The target was the divalent-cation tolerance protein CutA from an unclassified Thermococcus.

Target sequence: MEAVLVYTTFPDWESAKKIAREILERKLAVCANMREHEALYWWEDEIKEEKEVGVFFKTEVSKWKDLRNALLELHPYETPMISRIDLDKLNREYSEWMARVLFG

Starting nanobody, numbered sequentially along the chain: QVQLQESGGGLVQPGGSLRLSCAASGSIFSRVAMGWYRQPPGKQREWVATIKTSGITLYADSVKGRFAISRDNAKNTVYLQMNDLKPEDTAVYYCNAFITLFKSWGQGTQVTVSS

Modelled complex:
């Protein structure tokens, strides 16, 4: 059991919640933590400001490719950022719960 | 820069149909996801539909099966075919273009569903 987080951002709460629910229904992750944030970013020689909803999916490394591919298909952005963050250690009872949801 | 102009709104009876159009200016139309949002009276703007450059379409649950989004890259235009319209579909409809974090919005077109 190698737990990972998968991070991506959405343009609004409705797309974030809808897509997160779909990912969980497919058993590609056990949990989605969602937070609104402001982003500053370069666009055509200007710094622009936008609000987004960031989502951390809690999953297992063996689900990474399928989760990434599902997100690429479903994502409202044409070129979303989708990143895997490896977890060094996870408490045993939580890890066991994740395994039961994903594999059990 | 991308500029977006919606058209095709109007007054329609419940059960009726409308087709919204959104004309885009700019060279990047064929490389962006296009979509529609709407703002009902007195409510916040809500997502309606998205079409990716791959042709994948995504819909809000409230419109799935009744609305169809499409795009014509040769005309730099996205369409929203709205069928079986209901009073709760009354809103200003906004076209949008998304790529990474970039968001662009049109001016909006009014759709009113009333008997």
């Amino acid at each position: 059991m190698e737990a990972v987080l998968v991070y991506t951002t959405f343009p609004d709460w409705e797309s974030a919640k809808k897509i997160a629910r779909e990912i969980l229904e497919r058993k590609l992750a056990v949990c989605a933590n969602m937070r609104e944030h402001e982003a500053l970013y370069w666009w055509e020689d200007e710094i622009k400001e936008e609000k987004e909803v960031g989502v951390f999916f809690k999953t297992e490394v063996s689900k990474w490719k399928d989760l990434r591919n599902a997100l690429l298909e479903l994502h409202p952005y044409e070129t979303p950022m989708i990143s895997r963050i490896d977890l060094d250690k996870l408490n045993r009872e939580y890890s066991e719960w994740m395994a039961r949801v994903l594999f059990g | 820069q991308v500029q977006l102009q919606e058209s095709g709104g109007g007054l329609v009876q419940p059960g009726g149909s409308l087709r919204l159009s959104c004309a885009a200016s700019g060279s990047i139309f064929s490389r962006v996801a296009m979509g529609w949002y709407r703002q009902p009276p007195g409510k916040q703007r809500e997502w309606v539909a998205t079409i990716k450059t791959s042709g994948i379409t995504l819909y809000a649950d409230s419109v799935k099966g009744r609305f169809a989004i499409s795009r014509d890259n040769a005309k730099n235009t996205v369409y929203l075919q709205m069928n079986d319209l209901k009073p709760e579909d009354t809103a200003v409809y906004y076209c949008n273009a998304f790529i990474t974090l970039f968001k662009s919005w049109g001016q909006g077109t009014q759709v009113t569903v009333s008997s």

All structures and outcomes here were computed, and none was confirmed by experiment.

The first candidate changed the binder's Ile28 to Leu in CDR1 and Ile56 to Asn in CDR2, residues that only grazed target Trp43 and Glu73, respectively. Predicted binding was essentially unchanged, so the starting design remained the reference. Both replacements stayed peripheral, with Leu28 also brushing target Glu44.

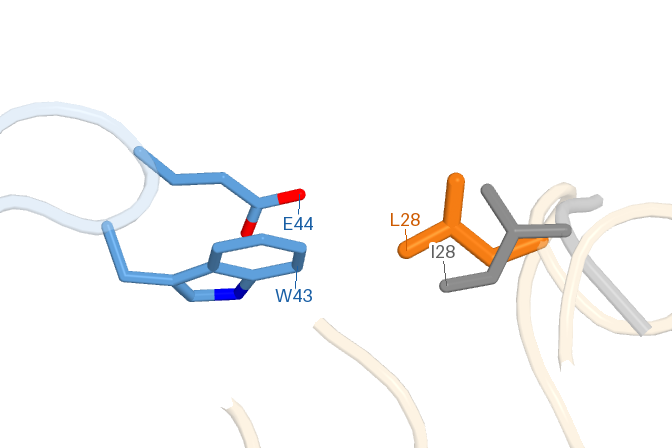
Ile28 to Leu beside target Trp43 and Glu44, with the old side chain gray, the new one orange and target residues blue. The close-ups each come from a single predicted structure, whose polar contacts are dashed; the discussion ignores those that don't recur across predictions.

Candidate 2 combined Ile28 to Asp with Ile99 to Leu. In CDR3, Ile99 lay against target Trp43 and formed backbone hydrogen bonds with target Glu78 and Thr79. The pair was expected neither to help nor to hurt. Asp28 made no lasting contact, while Leu99 kept those interactions and added packing against Glu78.

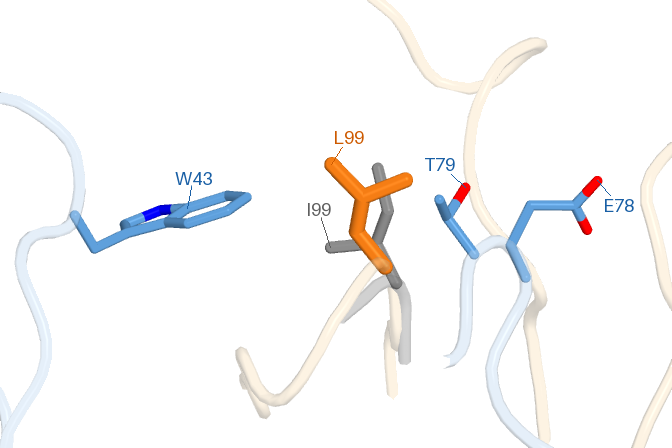
Ile99 to Leu, with target Trp43, Glu78 and Thr79.

Candidate 3 mutated Phe98 to Asn, removing a CDR3 ring that rested on target Pro11 and Tyr77. This was a predicted gain and became the reference. Asn98 still touched Tyr77 and hydrogen-bonded to the backbone of target Glu78, while binder Thr50 and Leu58 reached target Pro76. A small amide probably suited the loop's exposed backbone better than a bulky ring.

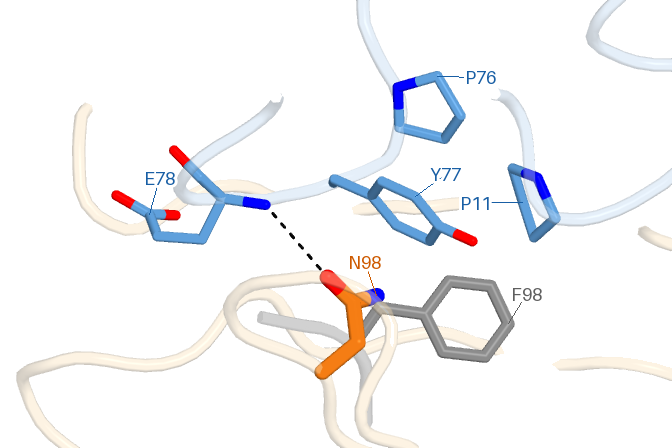
Phe98 to Asn, with target Pro11, Pro76, Tyr77 and Glu78.

Candidate 4 paired Ile99 to Leu with Leu101 to Arg. Ile99 still lay on target Trp43, and Leu101 contacted target Tyr41, Glu52 and Tyr77. The result was a poorer predicted binder. Arg101 formed a salt bridge with Glu52, but the one between binder Lys103 and target Glu50 disappeared. Since Leu99 had been tolerated earlier, arginine was the likelier cause, though it was not tested alone.

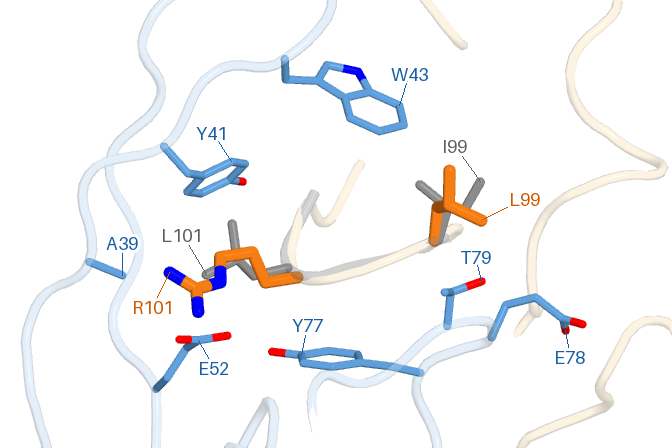
Leu101 to Arg and Ile99 to Leu, with target Tyr41, Trp43, Glu52 and Tyr77.

In candidate 5, Phe102 to Leu replaced a CDR3 side chain nestled against target Tyr41, Trp43 and Lys48. It was expected to reduce affinity. Leu102 no longer reached Tyr41, and the Asn98 hydrogen bond and the binder's recent contacts with target Pro76 were lost. In this loop arrangement, the ring may have steadied its neighbors.

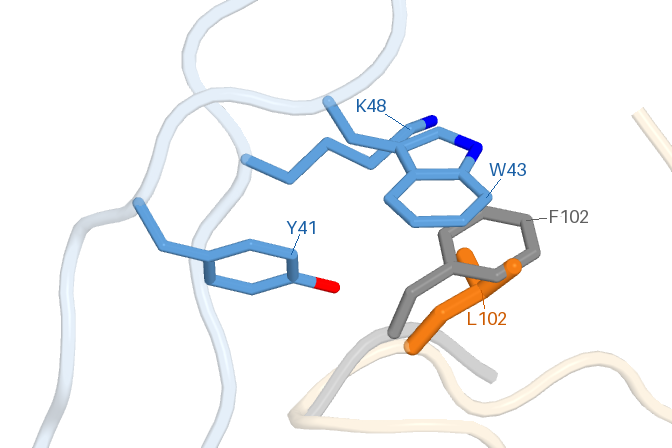
Phe102 to Leu, with target Tyr41, Trp43 and Lys48.

Candidate 6 changed Leu101 to Gln, at the position facing target Tyr41, Glu52 and Tyr77. The prediction hardly moved. Gln101 kept the first two contacts and made a backbone hydrogen bond to Tyr41, perhaps offsetting the loss of Tyr77 packing and of the Asn98 bond to target Glu78.

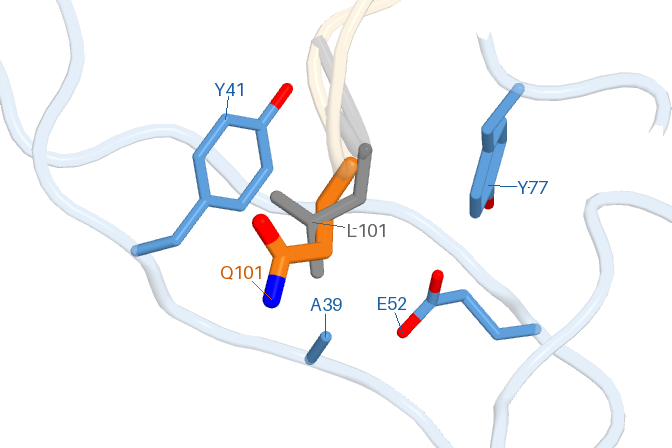
Leu101 to Gln, with target Tyr41, Glu52 and Tyr77.

Candidate 7 carried Val32 to Leu in CDR1 and Thr53 to Ser in CDR2. Val32 skimmed target Glu78, which Thr53 held through packing and through backbone and side-chain hydrogen bonds. Predicted affinity stayed level. Leu32 remained marginal and Ser53 kept the bonds without the packing, suggesting that threonine's methyl group mattered little.

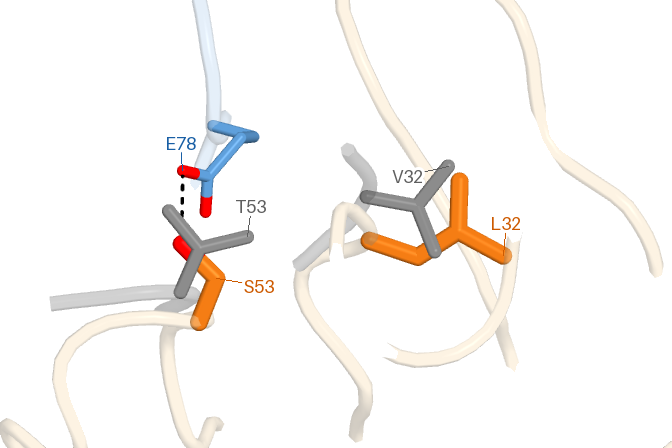
Thr53 to Ser and Val32 to Leu, with target Glu78.

Candidate 8 mutated Lys52 to Leu in CDR2, where the lysine donated hydrogen bonds to the backbone of target Leu72 and His75. By the model, it was far less likely to bind. No reliable pose emerged. The amine had probably anchored the binder on carbonyls at the end of a helix, which leucine could not do.

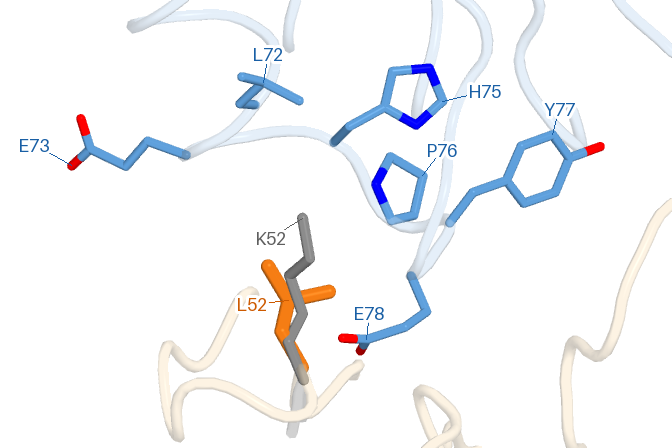
Lys52 to Leu, laid onto the earlier design's pose, with target Leu72, His75 and Pro76.

In candidate 9, Lys103 to Gly removed a CDR3 side chain that touched target Pro11 and formed a salt bridge with target Glu50. The predicted gain was large, and this became the reference. The Gly103 backbone hydrogen-bonded to target Lys48, and binder Arg45 took over Glu50. Binder Val2 gained a backbone bond to target Glu44, while binder Tyr37 traded its bond to target Asp12 for packing on Pro11. Glycine's small size and flexibility probably let the loop and framework settle differently.

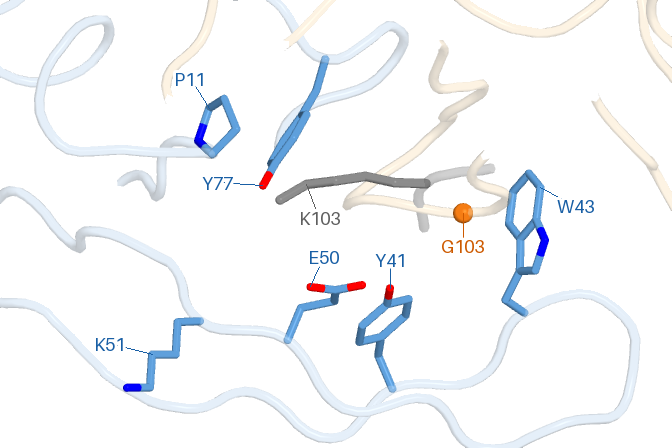
Lys103 to Gly, with target Pro11, Tyr41, Trp43 and Glu50.

Candidate 10 combined Ile28 to Leu with Phe102 to Trp. Ile28 now rested on target Trp43, and Phe102 lay against target Pro11 and Glu50, its backbone bonded to target Tyr41. The pair was expected to hurt badly. Leu28 shifted to target Glu44. Trp102 kept the old contacts, but binder Tyr37, Arg45 and Trp47 lost interactions with target Pro11, Glu50 and Asp12, respectively. The larger ring may have crowded out the framework, although Leu28 could have contributed.

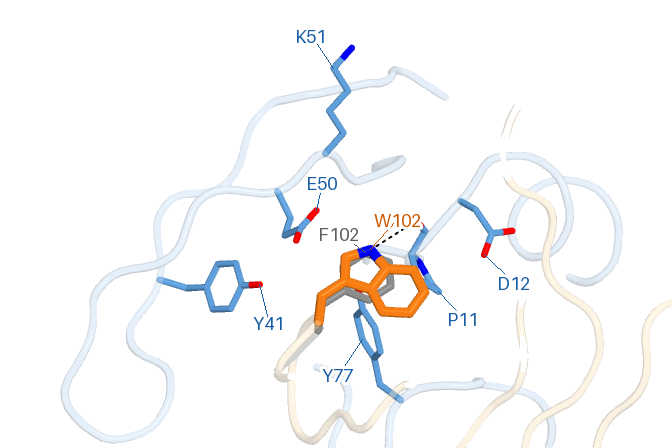
Phe102 to Trp, with target Pro11, Asp12, Tyr41 and Glu50.

Candidate 11 changed Tyr59 to Asn, a CDR2 position only just within reach of target Lys18. It was neutral in the model. Asn59 was equally remote, and relieving the close approach of binder Lys64 to the like-charged Lys18 brought no evident benefit.

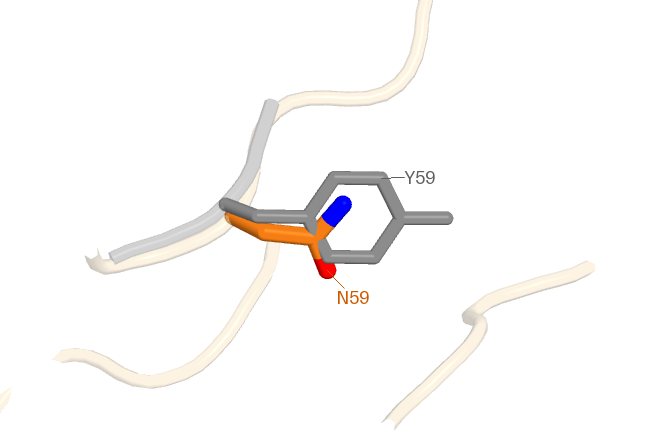
Tyr59 to Asn, with no target residue close enough to be drawn.

Candidate 12 introduced Leu58 to Ile and Gly103 to Gln. Leu58, in CDR2, sat against target Leu74, and Gly103 bonded to target Lys48. The outcome was a predicted loss. Ile58 kept its contact, whereas Gln103 bonded to target Glu50, and the Val2, Tyr37 and Arg45 interactions that the binder had gained with glycine vanished. That reversal pointed to position 103, without isolating it.

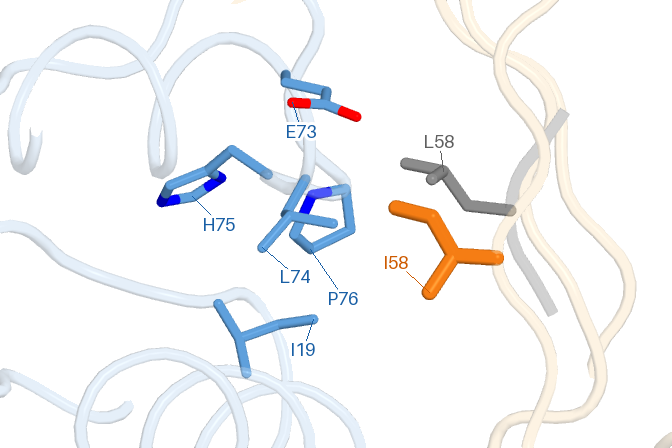
Leu58 to Ile, with target Glu73, Leu74, His75 and Pro76.

Candidate 13 mutated Asn98 to Leu, where the asparagine touched target Tyr77 and bonded to the backbone of target Glu78. It was a much poorer predicted binder. Leu98 packed against target Pro76 and Tyr77, but could bond to Glu78 only through its own backbone, and binder Trp47 lost Pro76. As with phenylalanine, hydrophobic contact apparently could not substitute for the amide.

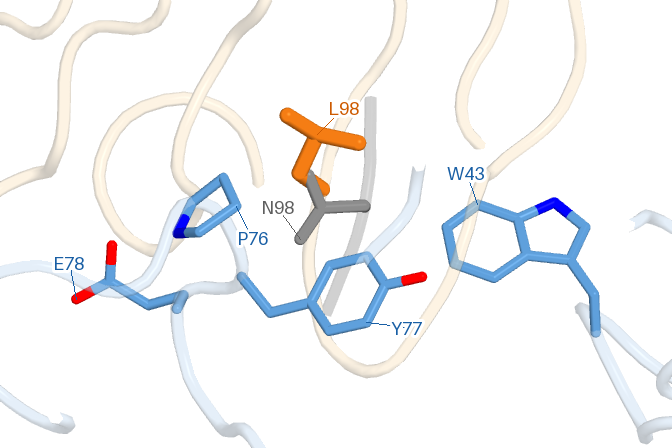
Asn98 to Leu, with target Pro76, Tyr77 and Glu78.

Candidate 14 made the mutations Leu58 to Met and Thr100 to Tyr, at residues contacting target Leu74 and Thr79, respectively. Expected affinity was about the same. Met58 extended to target His75 and Pro76, and Tyr100 stayed on Thr79, so the added bulk seemed to be accommodated without benefit.

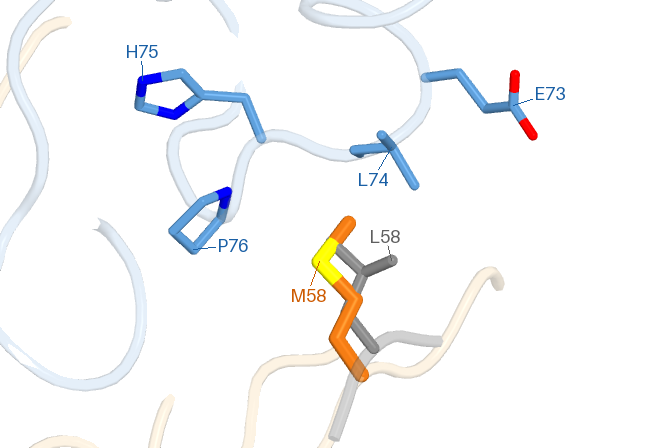
Leu58 to Met, with target Leu74, His75 and Pro76.

Candidate 15 brought together Leu101 to Gln and Phe102 to Leu. Leu101 lay on target Tyr41 and Glu52, and Phe102 on target Pro11 and Glu50. The pair was expected to enhance affinity and became the reference. Both new residues kept those contacts and reached target Tyr77, and Gln101 hydrogen-bonded to Glu52. Separately, with Lys103 present, these mutations had been neutral and unfavorable, respectively. Position 102 had since moved to a different surface, which may have suited leucine, but neither mutation could be credited alone.

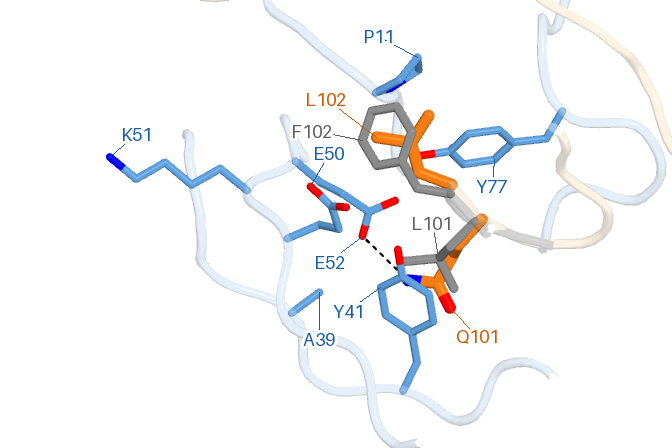
Phe102 to Leu and Leu101 to Gln, with target Pro11, Tyr41, Glu50, Glu52 and Tyr77.

Candidate 16 changed Ile99 to Tyr, at the residue that touched target Trp43 and paired with the backbone of target Glu78 and Thr79. There was no clear predicted change. Tyr99 preserved the pairing and packed against both partners, while binder Ala97 picked up Trp43. The backbone seemed to matter more here than the side chain.

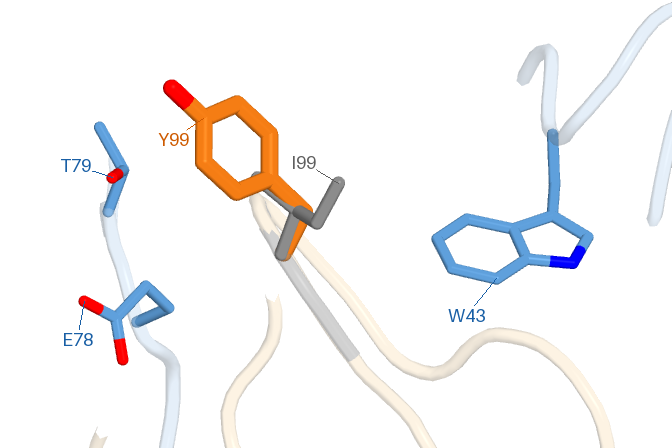
Ile99 to Tyr, with target Trp43, Glu78 and Thr79.

In candidate 17, Gly103 to Phe placed a ring on the residue whose backbone bonded to target Lys48. This was expected to reduce affinity sharply. Phe103 packed against target Trp43, but the Lys48 bond was lost, along with the binder's Val2 bond to target Glu44 and Arg45 bridge to target Glu50. Like lysine and glutamine, phenylalanine seemed to prevent the arrangement that glycine allowed.

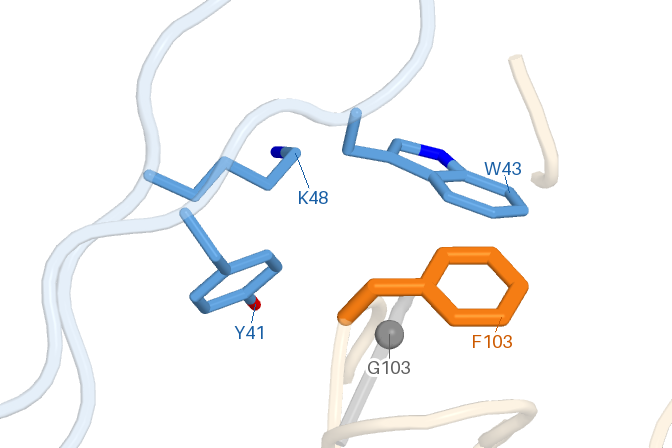
Gly103 to Phe, with target Tyr41, Trp43 and Lys48.

Candidate 18 mutated Leu58 to Trp, again at the contact with target Leu74. The model made it less likely to bind. Trp58 kept Leu74 and hydrogen-bonded to the backbone of target Glu73, but binder Trp47 lost target Pro76 and gained target Glu14. The rigid ring may have displaced this neighbor where flexible methionine had fitted.

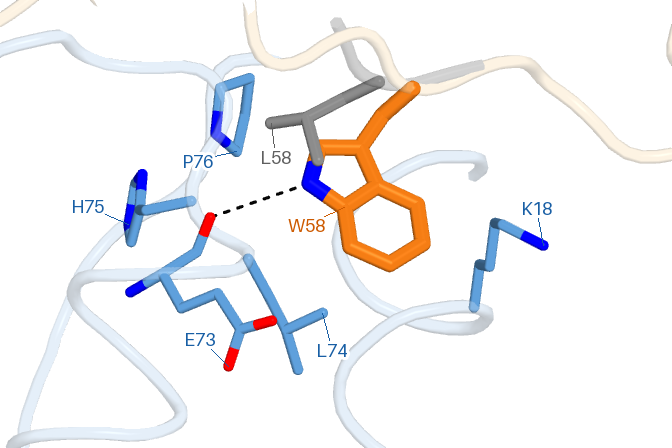
Leu58 to Trp, with target Lys18, Glu73, Leu74 and Pro76.

Candidate 15 was the best design overall, carrying Phe98 to Asn, Leu101 to Gln, Phe102 to Leu and Lys103 to Gly. It was a far better predicted binder than the start, with a confidently modelled interface.

Final sequence: QVQLQESGGGLVQPGGSLRLSCAASGSIFSRVAMGWYRQPPGKQREWVATIKTSGITLYADSVKGRFAISRDNAKNTVYLQMNDLKPEDTAVYYCNANITQLGSWGQGTQVTVSS

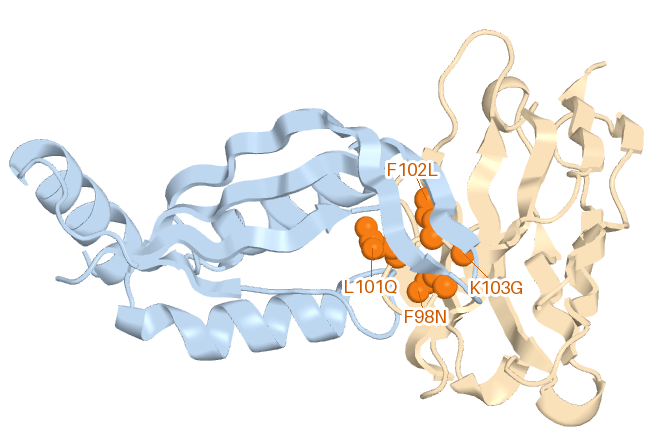
The final complex, with the target pale blue, the binder pale orange and side chains that differ from the start as orange spheres.

The predictions favored a binder that hydrogen-bonded to the target's backbone from Leu72 to Thr79, using lysine at position 52, a small amide at 98 and the main chain at 99. A hydroxyl at 53 held target Glu78, and a medium-sized hydrophobic residue at 58 covered target Leu74. Further along CDR3, they favored glycine at 103, with Arg45 left to pair with target Glu50. In that setting, glutamine at 101 and leucine at 102 together suited the surface around target Tyr41, Glu52, Pro11 and Tyr77. They disfavored hydrophobic residues at 52 and 98, each larger residue tried at 103, and tryptophan at 58. Tryptophan at 102 and arginine at 101 were also suspect, though each was tried only alongside another mutation.